Profilin-1 is a small actin-binding protein. The site considered here is formed by helices near the two ends of its chain, together with the C-terminal tail, and the binder is a nanobody of 114 residues.

Target sequence: MAGWNAYIDNLMADGTCQDAAIVGYKDSPSVWAAVPGKTFVNITPAEVGILVGKDRSSFFVNGLTLGGQKCSVIRDSLLQDGEFTMDLRTKSTGGAPTFNITVTMTAKTLVLLMGKEGVHGGMINKKCYEMASHLRRSQY

Starting nanobody: QVQLVESGGGLVQAGGSLRLSCAASGSNISNGIVGWYRQAPGKQRELVAAILVGDHINYADSVKGRFTLSRDNAKNTVYLQMNSLKPEDTAVYYCNVFKGRSYWGQGTQVTVSS

This is the structural model for those sequences.
């Protein structure tokens, strides 16, 4: 999966994001590539199961985690044909900054992006959506 | 800003060959995510061949063994060698470079007569 690092580099190139990952969600879920030493590299199969699971309501009440980072779910269209996006925001205690996250689903992968402090969620959503659309167009 | 110019399309008899070219400017494609897509009238644009993971090339099943994607980094150009063409290959062929977003060329028409 070393070739997937080029996709991480592509996602990170404009300096608006602090973390990115490509995650396989079928059979045995695993991180195919991620920014080293950040949050998404630590995503677990259980966390993937919640993201792609049939229960689409509990995480609006309870939140979820990604690589152990607690997140609020802002909008969920991850399993919605023609959209395949999910927007989240990191939770914070003690006044630390929060960051916008988008998760997108393709035929074989989840694409995740986390913006830097102050980067608008719409920008993160657009970037993530564009990569996912490319992968879907390329049968991934 | 990436700009892409396709060439090499035309009318060809079934069983024939064509070589499409896509000259890129405004960005170096040597480590880029590049590919060819096609669109027949009334259909959605579909994959033909793309360089995805490493130098692995993903081909649509309908073109495997007949089409070959290559690139010439010195000329900043991507090629599609199309052999054993069939009428169902008739479409507008588009070059794509993905760099934060998709950039598309104008397209080049390929028409395969029976």
């Amino acid at each position: 999966m070393a070739g997937w690092n080029a996709y991480i580099d592509n996602l990170m190139a404009d300096g608006t994001c602090q973390d990115a990952a490509i995650v396989g969600y079928k059979d045995s879920p695993s991180v195919w590539a991620a920014v080293p030493g950040k949050t998404f590299v630590n995503i677990t199969p259980a966390e993937v199961g919640i993201l792609v699971g049939k229960d689409r309501s509990s995480f609006f009440v309870n939140g979820l985690t990604l690589g152990g980072q607690k997140c609020s779910v802002i909008r969920d269209s991850l399993l919605q044909d023609g959209e395949f996006t999910m927007d989240l925001r990191t939770k914070s205690t003690g006044g630390a900054p929060t960051f916008n996250i988008t998760v997108t689903m393709t035929a074989k992968t989840l694409v995740l992006l986390m913006g830097k402090e102050g980067v608008h969620g719409g920008m993160i959503n657009k970037k993530c959506y564009e990569m996912a659309s490319h992968l879907r167009r390329s049968q991934y | 800003q990436v700009q892409l110019v396709e060439s090499g399309g035309g009318l060809v008899q079934a069983g024939g060959s064509l070589r499409l070219s896509c000259a890129a400017s405004g960005s170096n494609i040597s480590n880029g995510i590049v590919g060819w897509y096609r669109q027949a009238p009334g259909k959605q644009r579909e994959l033909v061949a793309a360089i995805l993971v490493g130098d692995h090339i993903n081909y649509a099943d309908s073109v495997k063994g007949r089409f070959t994607l290559s690139r010439d980094n010195a000329k900043n150009t991507v090629y599609l060698q199309m052999n054993s063409l069939k009428p169902e290959d008739t479409a507008v062929y588009y070059c794509n470079v993905f760099k934060g977003r998709s950039y598309w060329g104008q397209g080049t028409q390929v028409t395969v007569s029976s």

Numbering is sequential along each chain and follows no antibody scheme. The target presents Gly3, Trp4, Ala6, Tyr7 and Asn10 at one end, and Glu130, Met131, His134, Arg137 and Ser138 at the other, followed by Gln139 and Tyr140 in the tail. Every structure and every effect on binding described here is computed, not measured. Each round alters the running best, initially the starting nanobody.

## Round 1: position 102

The substitution p.Ser102Asp is predicted to impair binding. In CDR3, Ser102 hydrogen-bonds to the target's Arg137. Aspartate might seem a natural partner for arginine, but the variant cannot be placed with confidence. Its charge may be unwelcome near the target's Glu130.

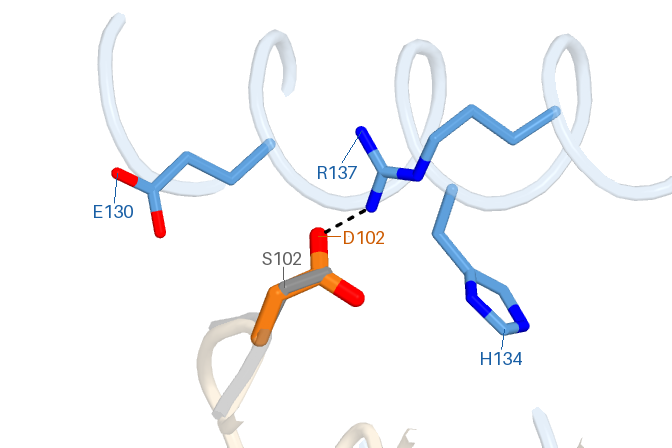
Here p.Ser102Asp appears with Glu130, His134 and Arg137, the old side chain in gray, the new in orange and target residues in blue. Dashes in these pictures mark polar contacts in a single prediction; some don't hold up in repeat predictions, and the text doesn't count them.

## Round 2: position 98

With p.Phe98Gln, the modelled interaction gets much weaker. Phe98, in CDR3, rests against the target's Asn10, Glu130, Met131 and His134, and its backbone hydrogen-bonds to Asn10. Glutamine yields no reliable pose, probably because a flexible polar chain cannot replace a ring spanning both helices.

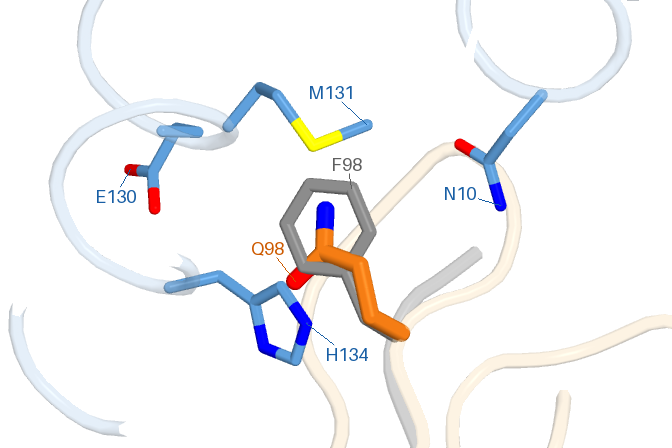
The p.Phe98Gln variant is laid onto the earlier pose beside the target's Asn10, Glu130, Met131 and His134.

## Round 3: positions 33, 54 and 98

Together, p.Ile33Leu, p.Gly54Ser and p.Phe98Leu are predicted to destabilize the complex. Ile33 in CDR1 lies against the target's Tyr7, Asn10 and His134, while Gly54 in CDR2 grazes Gly3. The new contacts are uncertain. Loss of the Phe98 ring is a plausible cause, though this round cannot isolate it.

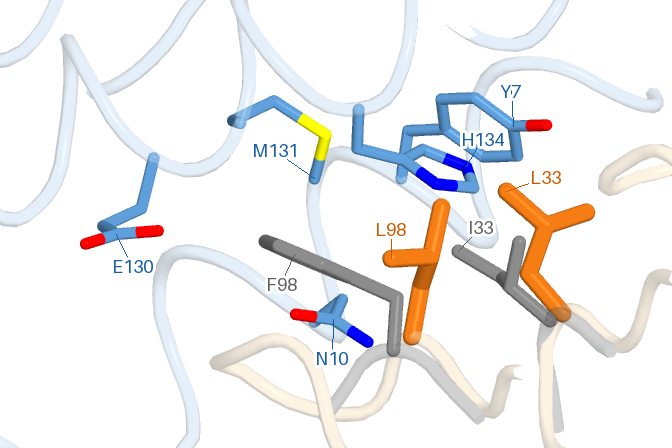
Overlaid on the earlier pose, p.Phe98Leu and p.Ile33Leu appear with the target's Tyr7, Asn10, Met131 and His134.

## Round 4: position 102

The substitution p.Ser102Gly is predicted to be very harmful. Glycine has no hydroxyl to offer the target's Arg137 and may also loosen CDR3, though no dependable pose emerges to test either idea.

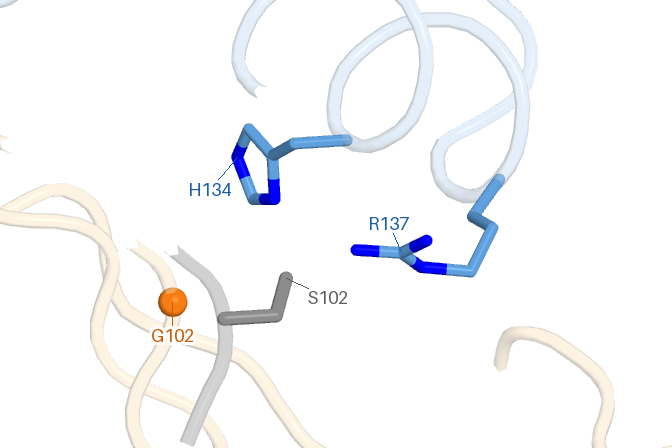
The target's His134 and Arg137 are drawn with p.Ser102Gly.

## Round 5: positions 33, 54 and 98

Combining p.Ile33Val, p.Gly54Lys and p.Phe98Trp is predicted to impair binding severely. Valine offers the target's Tyr7 less surface, lysine adds bulk and charge near Gly3, and tryptophan enlarges the ring between the helices. The placement is unresolved, and any of them could be responsible.

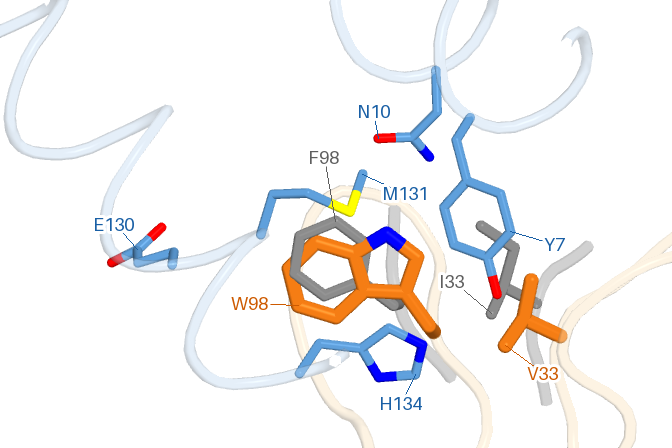
This view shows p.Phe98Trp and p.Ile33Val with the target's Tyr7, Asn10, Met131 and His134.

## Round 6: position 53

The substitution p.Val53Gly is predicted to stabilize the complex. In CDR2, Val53 presses on the target's Gly3 and Trp4, whereas glycine only brushes these and Tyr7. The binder's Leu52 also loses its backbone hydrogen bond to Tyr7, but Gly54 now makes one with the backbone of Gly3. Removing a branched side chain may let the loop settle more comfortably against the helix. This variant becomes the running best.

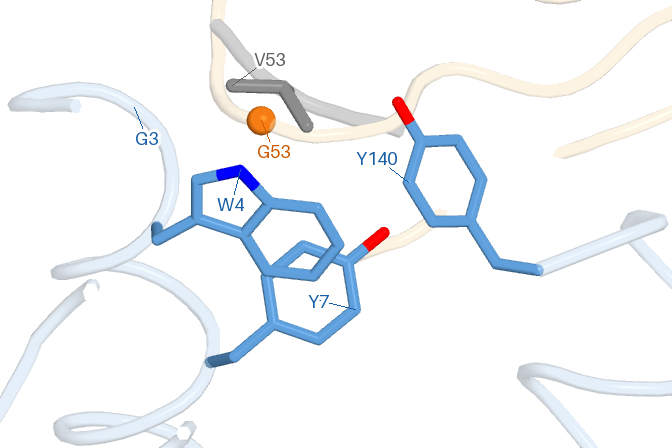
The target's Gly3, Trp4, Tyr7 and Tyr140 are shown around p.Val53Gly.

## Round 7: positions 33, 52 and 54

With p.Ile33Leu, p.Leu52Ile and p.Gly54Ser, the modelled interaction gets stronger. Leu33 keeps contact with the target's Tyr7 and Asn10 but gives up His134. At binder position 52, packing moves from Ser138 and Tyr140 to Trp4 and Tyr140, aromatic partners well suited to a hydrophobic side chain. Ser54 preserves the backbone bond to Gly3. No single substitution can take the credit, and all three enter the running best.

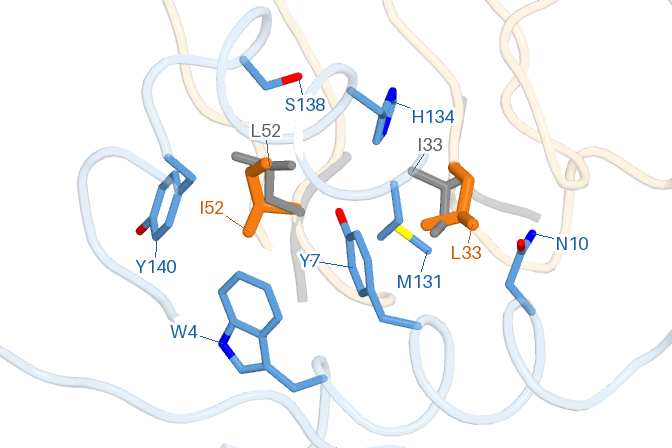
Here p.Ile33Leu and p.Leu52Ile appear with the target's Trp4, Tyr7, Asn10, His134, Ser138 and Tyr140.

## Round 8: position 99

The substitution p.Lys99Leu is predicted to be harmful. At this CDR3 position, lysine and leucine alike merely skim the target's Asn10. Elsewhere, the binder's Leu33 trades Asn10 for His134. These small changes do not clearly explain the result, and lysine stays.

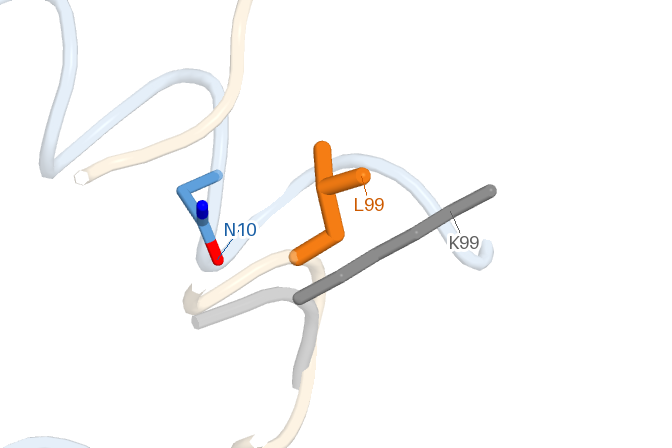
The target's Asn10 is drawn with p.Lys99Leu.

## Round 9: position 98

On its own, p.Phe98Leu is predicted to destabilize the complex greatly. Leucine retains the backbone bond to the target's Asn10 and contact with Met131 and His134, but no longer packs against Asn10 or Glu130. The binder's Gly100 loses its own backbone bond to Asn10, while Leu33 picks up Met131 and His134. Hydrophobicity alone appears insufficient: the ring's breadth probably both fills this site and positions CDR3.

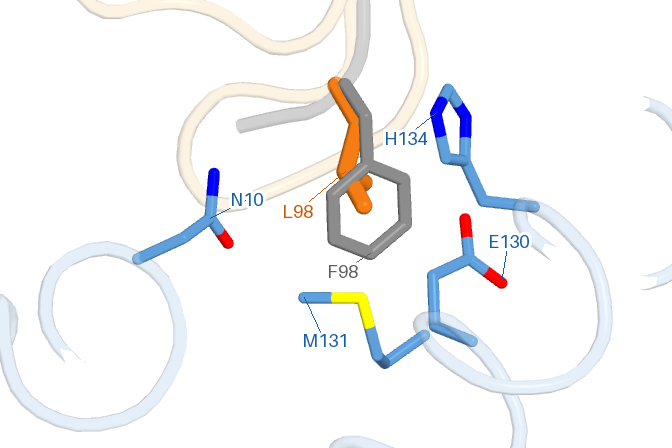
This view shows p.Phe98Leu with the target's Asn10, Glu130, Met131 and His134.

## Round 10: positions 52, 99 and 102

The set p.Ile52Glu, p.Lys99Leu and p.Ser102Asn is predicted to impair binding sharply. It puts a charge where isoleucine meets the target's Trp4 and Tyr140, repeats the substitution of round 8, and replaces the hydroxyl facing Arg137 with an amide. Each could contribute, and the binder's position is uncertain.

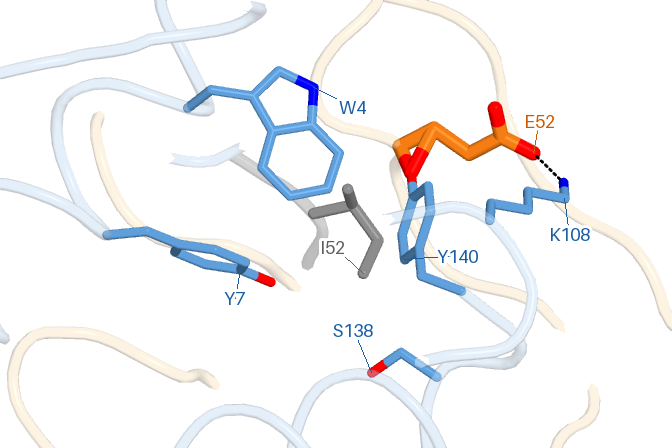
The target's Trp4, Tyr7, Lys108, Ser138 and Tyr140 are shown with p.Ile52Glu.

## Round 11: positions 33, 54 and 102

After p.Leu33Phe, p.Ser54Asn and p.Ser102Arg, the modelled interaction is far weaker. Phenylalanine may crowd the target's Tyr7 and Asn10, asparagine may disturb the loop at Gly3, and arginine brings a like charge toward Arg137. Without a trustworthy pose, these remain conjectures.

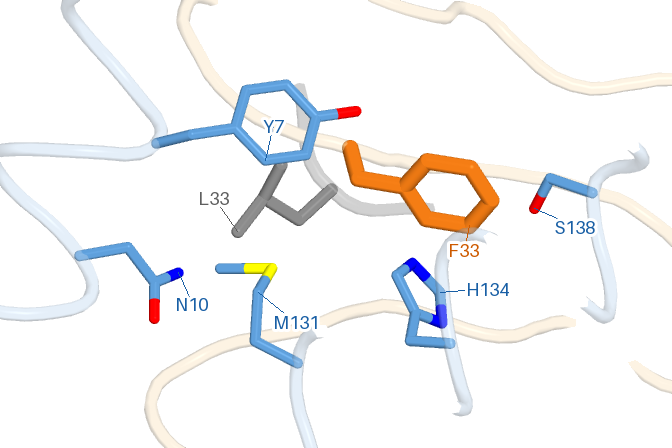
Here p.Leu33Phe appears with the target's Tyr7, Asn10, Met131, His134 and Ser138.

## Round 12: positions 51, 58 and 99

Jointly, p.Ile51Tyr, p.Asn58Phe and p.Lys99Tyr are predicted to be very harmful. In the running best's CDR2, the Ile51 backbone hydrogen-bonds to the target's Tyr7, and Asn58 bonds to the backbone of Ser138, a role no phenyl ring can fill. Lys99 has little contact to lose. The variant finds no convincing placement, and the effects of the new rings cannot be separated.

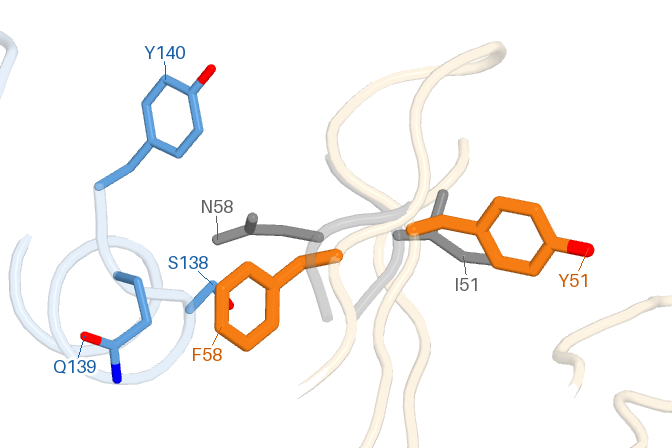
The substitutions p.Asn58Phe and p.Ile51Tyr are shown with the target's Ser138, Gln139 and Tyr140.

## Round 13: positions 33, 52 and 58

The combination of p.Leu33Met, p.Ile52Tyr and p.Asn58Leu is predicted to destabilize the complex markedly. The binder shifts on the target. Met33 adds Ala6 to the existing Tyr7 and Asn10 contacts, Tyr52 leaves Trp4 and Tyr140 for Ala6, Asp9 and Asn10, and Leu58 meets Gly3, Trp4 and Tyr7 instead of bonding to Ser138.

In the framework, Tyr37 moves its hydrogen bond from the target's Ser138 to His134 and packs against both, leaving Arg137, while Leu47 loses Ser138. The new contacts apparently do not repay the loosened hold on the target's C-terminal end.

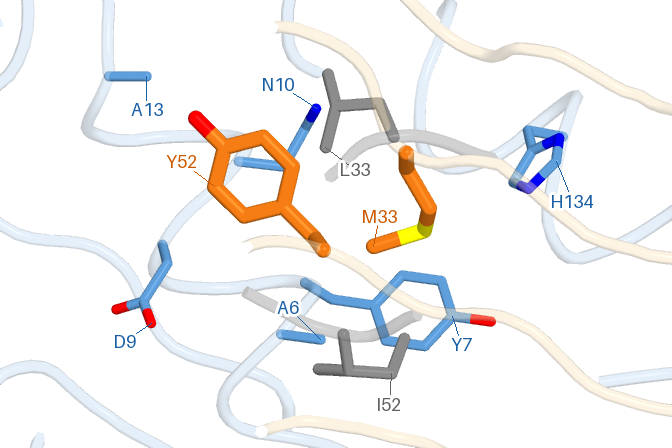
With the old binder laid onto the new pose, p.Ile52Tyr and p.Leu33Met appear beside the target's Ala6, Tyr7, Asp9 and Asn10.

## Round 14: position 98

The substitution p.Phe98Glu is predicted to impair binding heavily. It removes the ring lying on the target's Met131 and His134 and could bring a negative charge near Glu130, although the pose is doubtful. Since neutral glutamine and leucine also fare badly, the missing ring is the likeliest common cause.

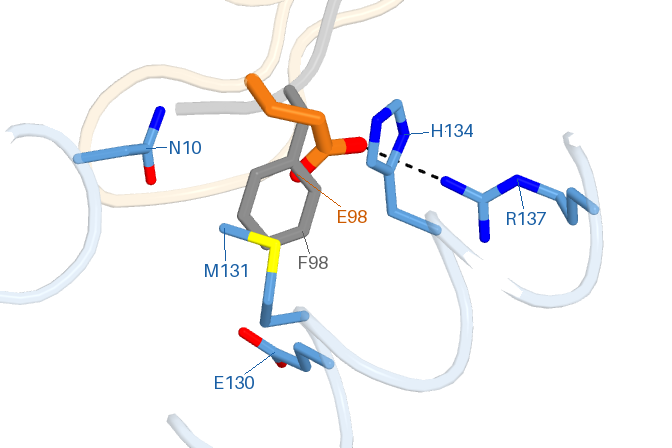
The target's Asn10, Glu130, Met131, His134 and Arg137 are drawn around p.Phe98Glu.

## Round 15: position 102

With p.Ser102Trp, the modelled interaction weakens greatly. A bulky indole replaces the hydroxyl that bonds to the target's Arg137, and no credible pose results. Taken with aspartate and glycine, this suggests a need for a small, neutral hydrogen-bonding group.

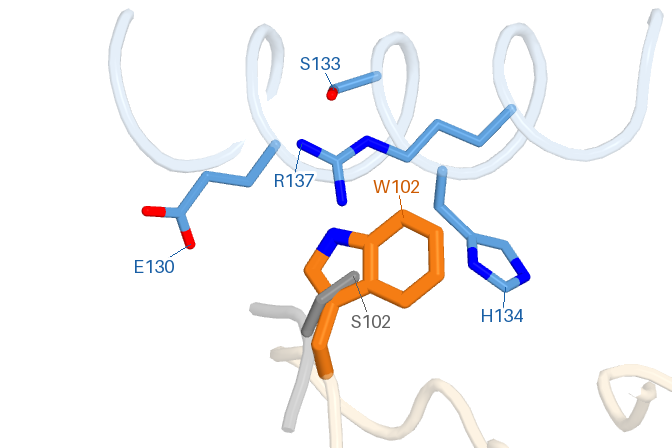
This view shows p.Ser102Trp with the target's Glu130, Ser133, His134 and Arg137.

## Round 16: positions 56, 99 and 101

Together, p.His56Tyr, p.Lys99Gln and p.Arg101Lys are predicted to be harmful. Tyr56 in CDR2 and Lys101 in CDR3 turn glancing contacts into packing against the target's Tyr140 and Glu130, respectively, while Gln99 stays as marginal to Asn10 as lysine. The added contacts leave the outcome unexplained, and the running best is unchanged.

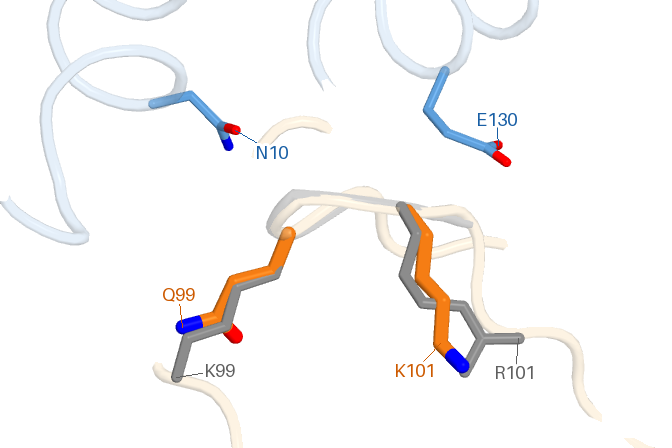
Here p.Arg101Lys and p.Lys99Gln appear with the target's Asn10 and Glu130.

## Round 17: positions 33, 50 and 56

The set p.Leu33Thr, p.Ala50Tyr and p.His56Leu is predicted to destabilize the complex severely. Threonine offers less nonpolar surface to the target's Tyr7. In CDR2, Ala50 and His56 only graze Ser138 and Tyr140, and a tyrosine may not fit where alanine sits. The pose is unreliable and the cause unsettled.

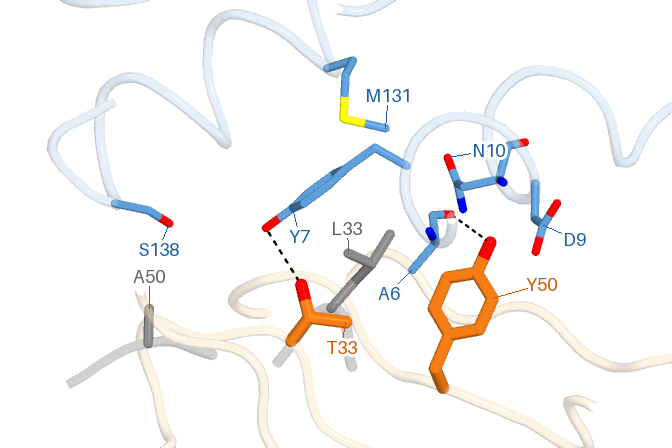
The substitutions p.Leu33Thr and p.Ala50Tyr are shown with the target's Ala6, Tyr7, Asn10 and Ser138.

## The resulting design

The best design overall comes from round 7 and carries p.Ile33Leu, p.Leu52Ile, p.Val53Gly and p.Gly54Ser. It is predicted to bind far better than the starting nanobody, with moderate confidence in the modelled interface.

Final nanobody: QVQLVESGGGLVQAGGSLRLSCAASGSNISNGLVGWYRQAPGKQRELVAAIIGSDHINYADSVKGRFTLSRDNAKNTVYLQMNSLKPEDTAVYYCNVFKGRSYWGQGTQVTVSS

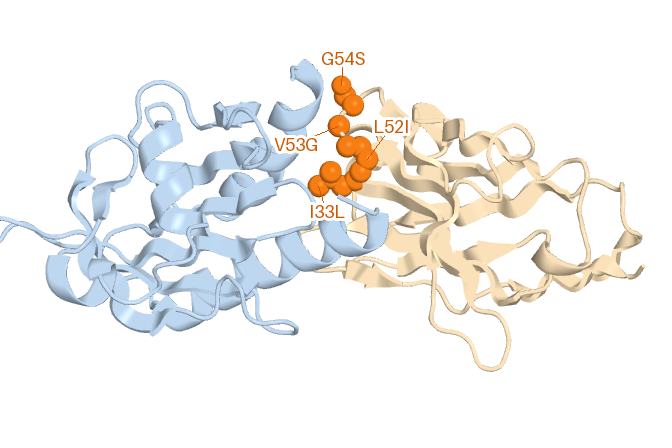
The whole final complex shows the target in pale blue, the binder in pale orange and side chains that differ from the start as orange spheres.

## What the target asks of a binder

The predictions favor phenylalanine at binder position 98, spanning the target's Asn10, Glu130, Met131 and His134, and serine at 102, bonding to Arg137. They favor glycine at 53 and, on evidence from combined substitutions, medium-sized aliphatic residues at 33 and 52: leucine against Tyr7 and Asn10, isoleucine against Trp4 and Tyr140.

Backbone hydrogen bonds from binder positions 51, 54, 98 and 100 secure the N-terminal helix in the model. At the target's other end, the binder's Asn58 and Tyr37 bond to Ser138, Tyr37 and Trp104 lie against Arg137, and Leu47 covers Ser138 and Gln139. These framework residues are never varied, so their preferences are untested.

The predictions argue against removing the ring at 98, putting charge, bulk or glycine at 102, and exchanging Lys99 for leucine. Combinations that add large aromatic residues at 33, 50, 51, 52 or 58 also fare poorly. Here, a close fit appears to matter more than extra contact.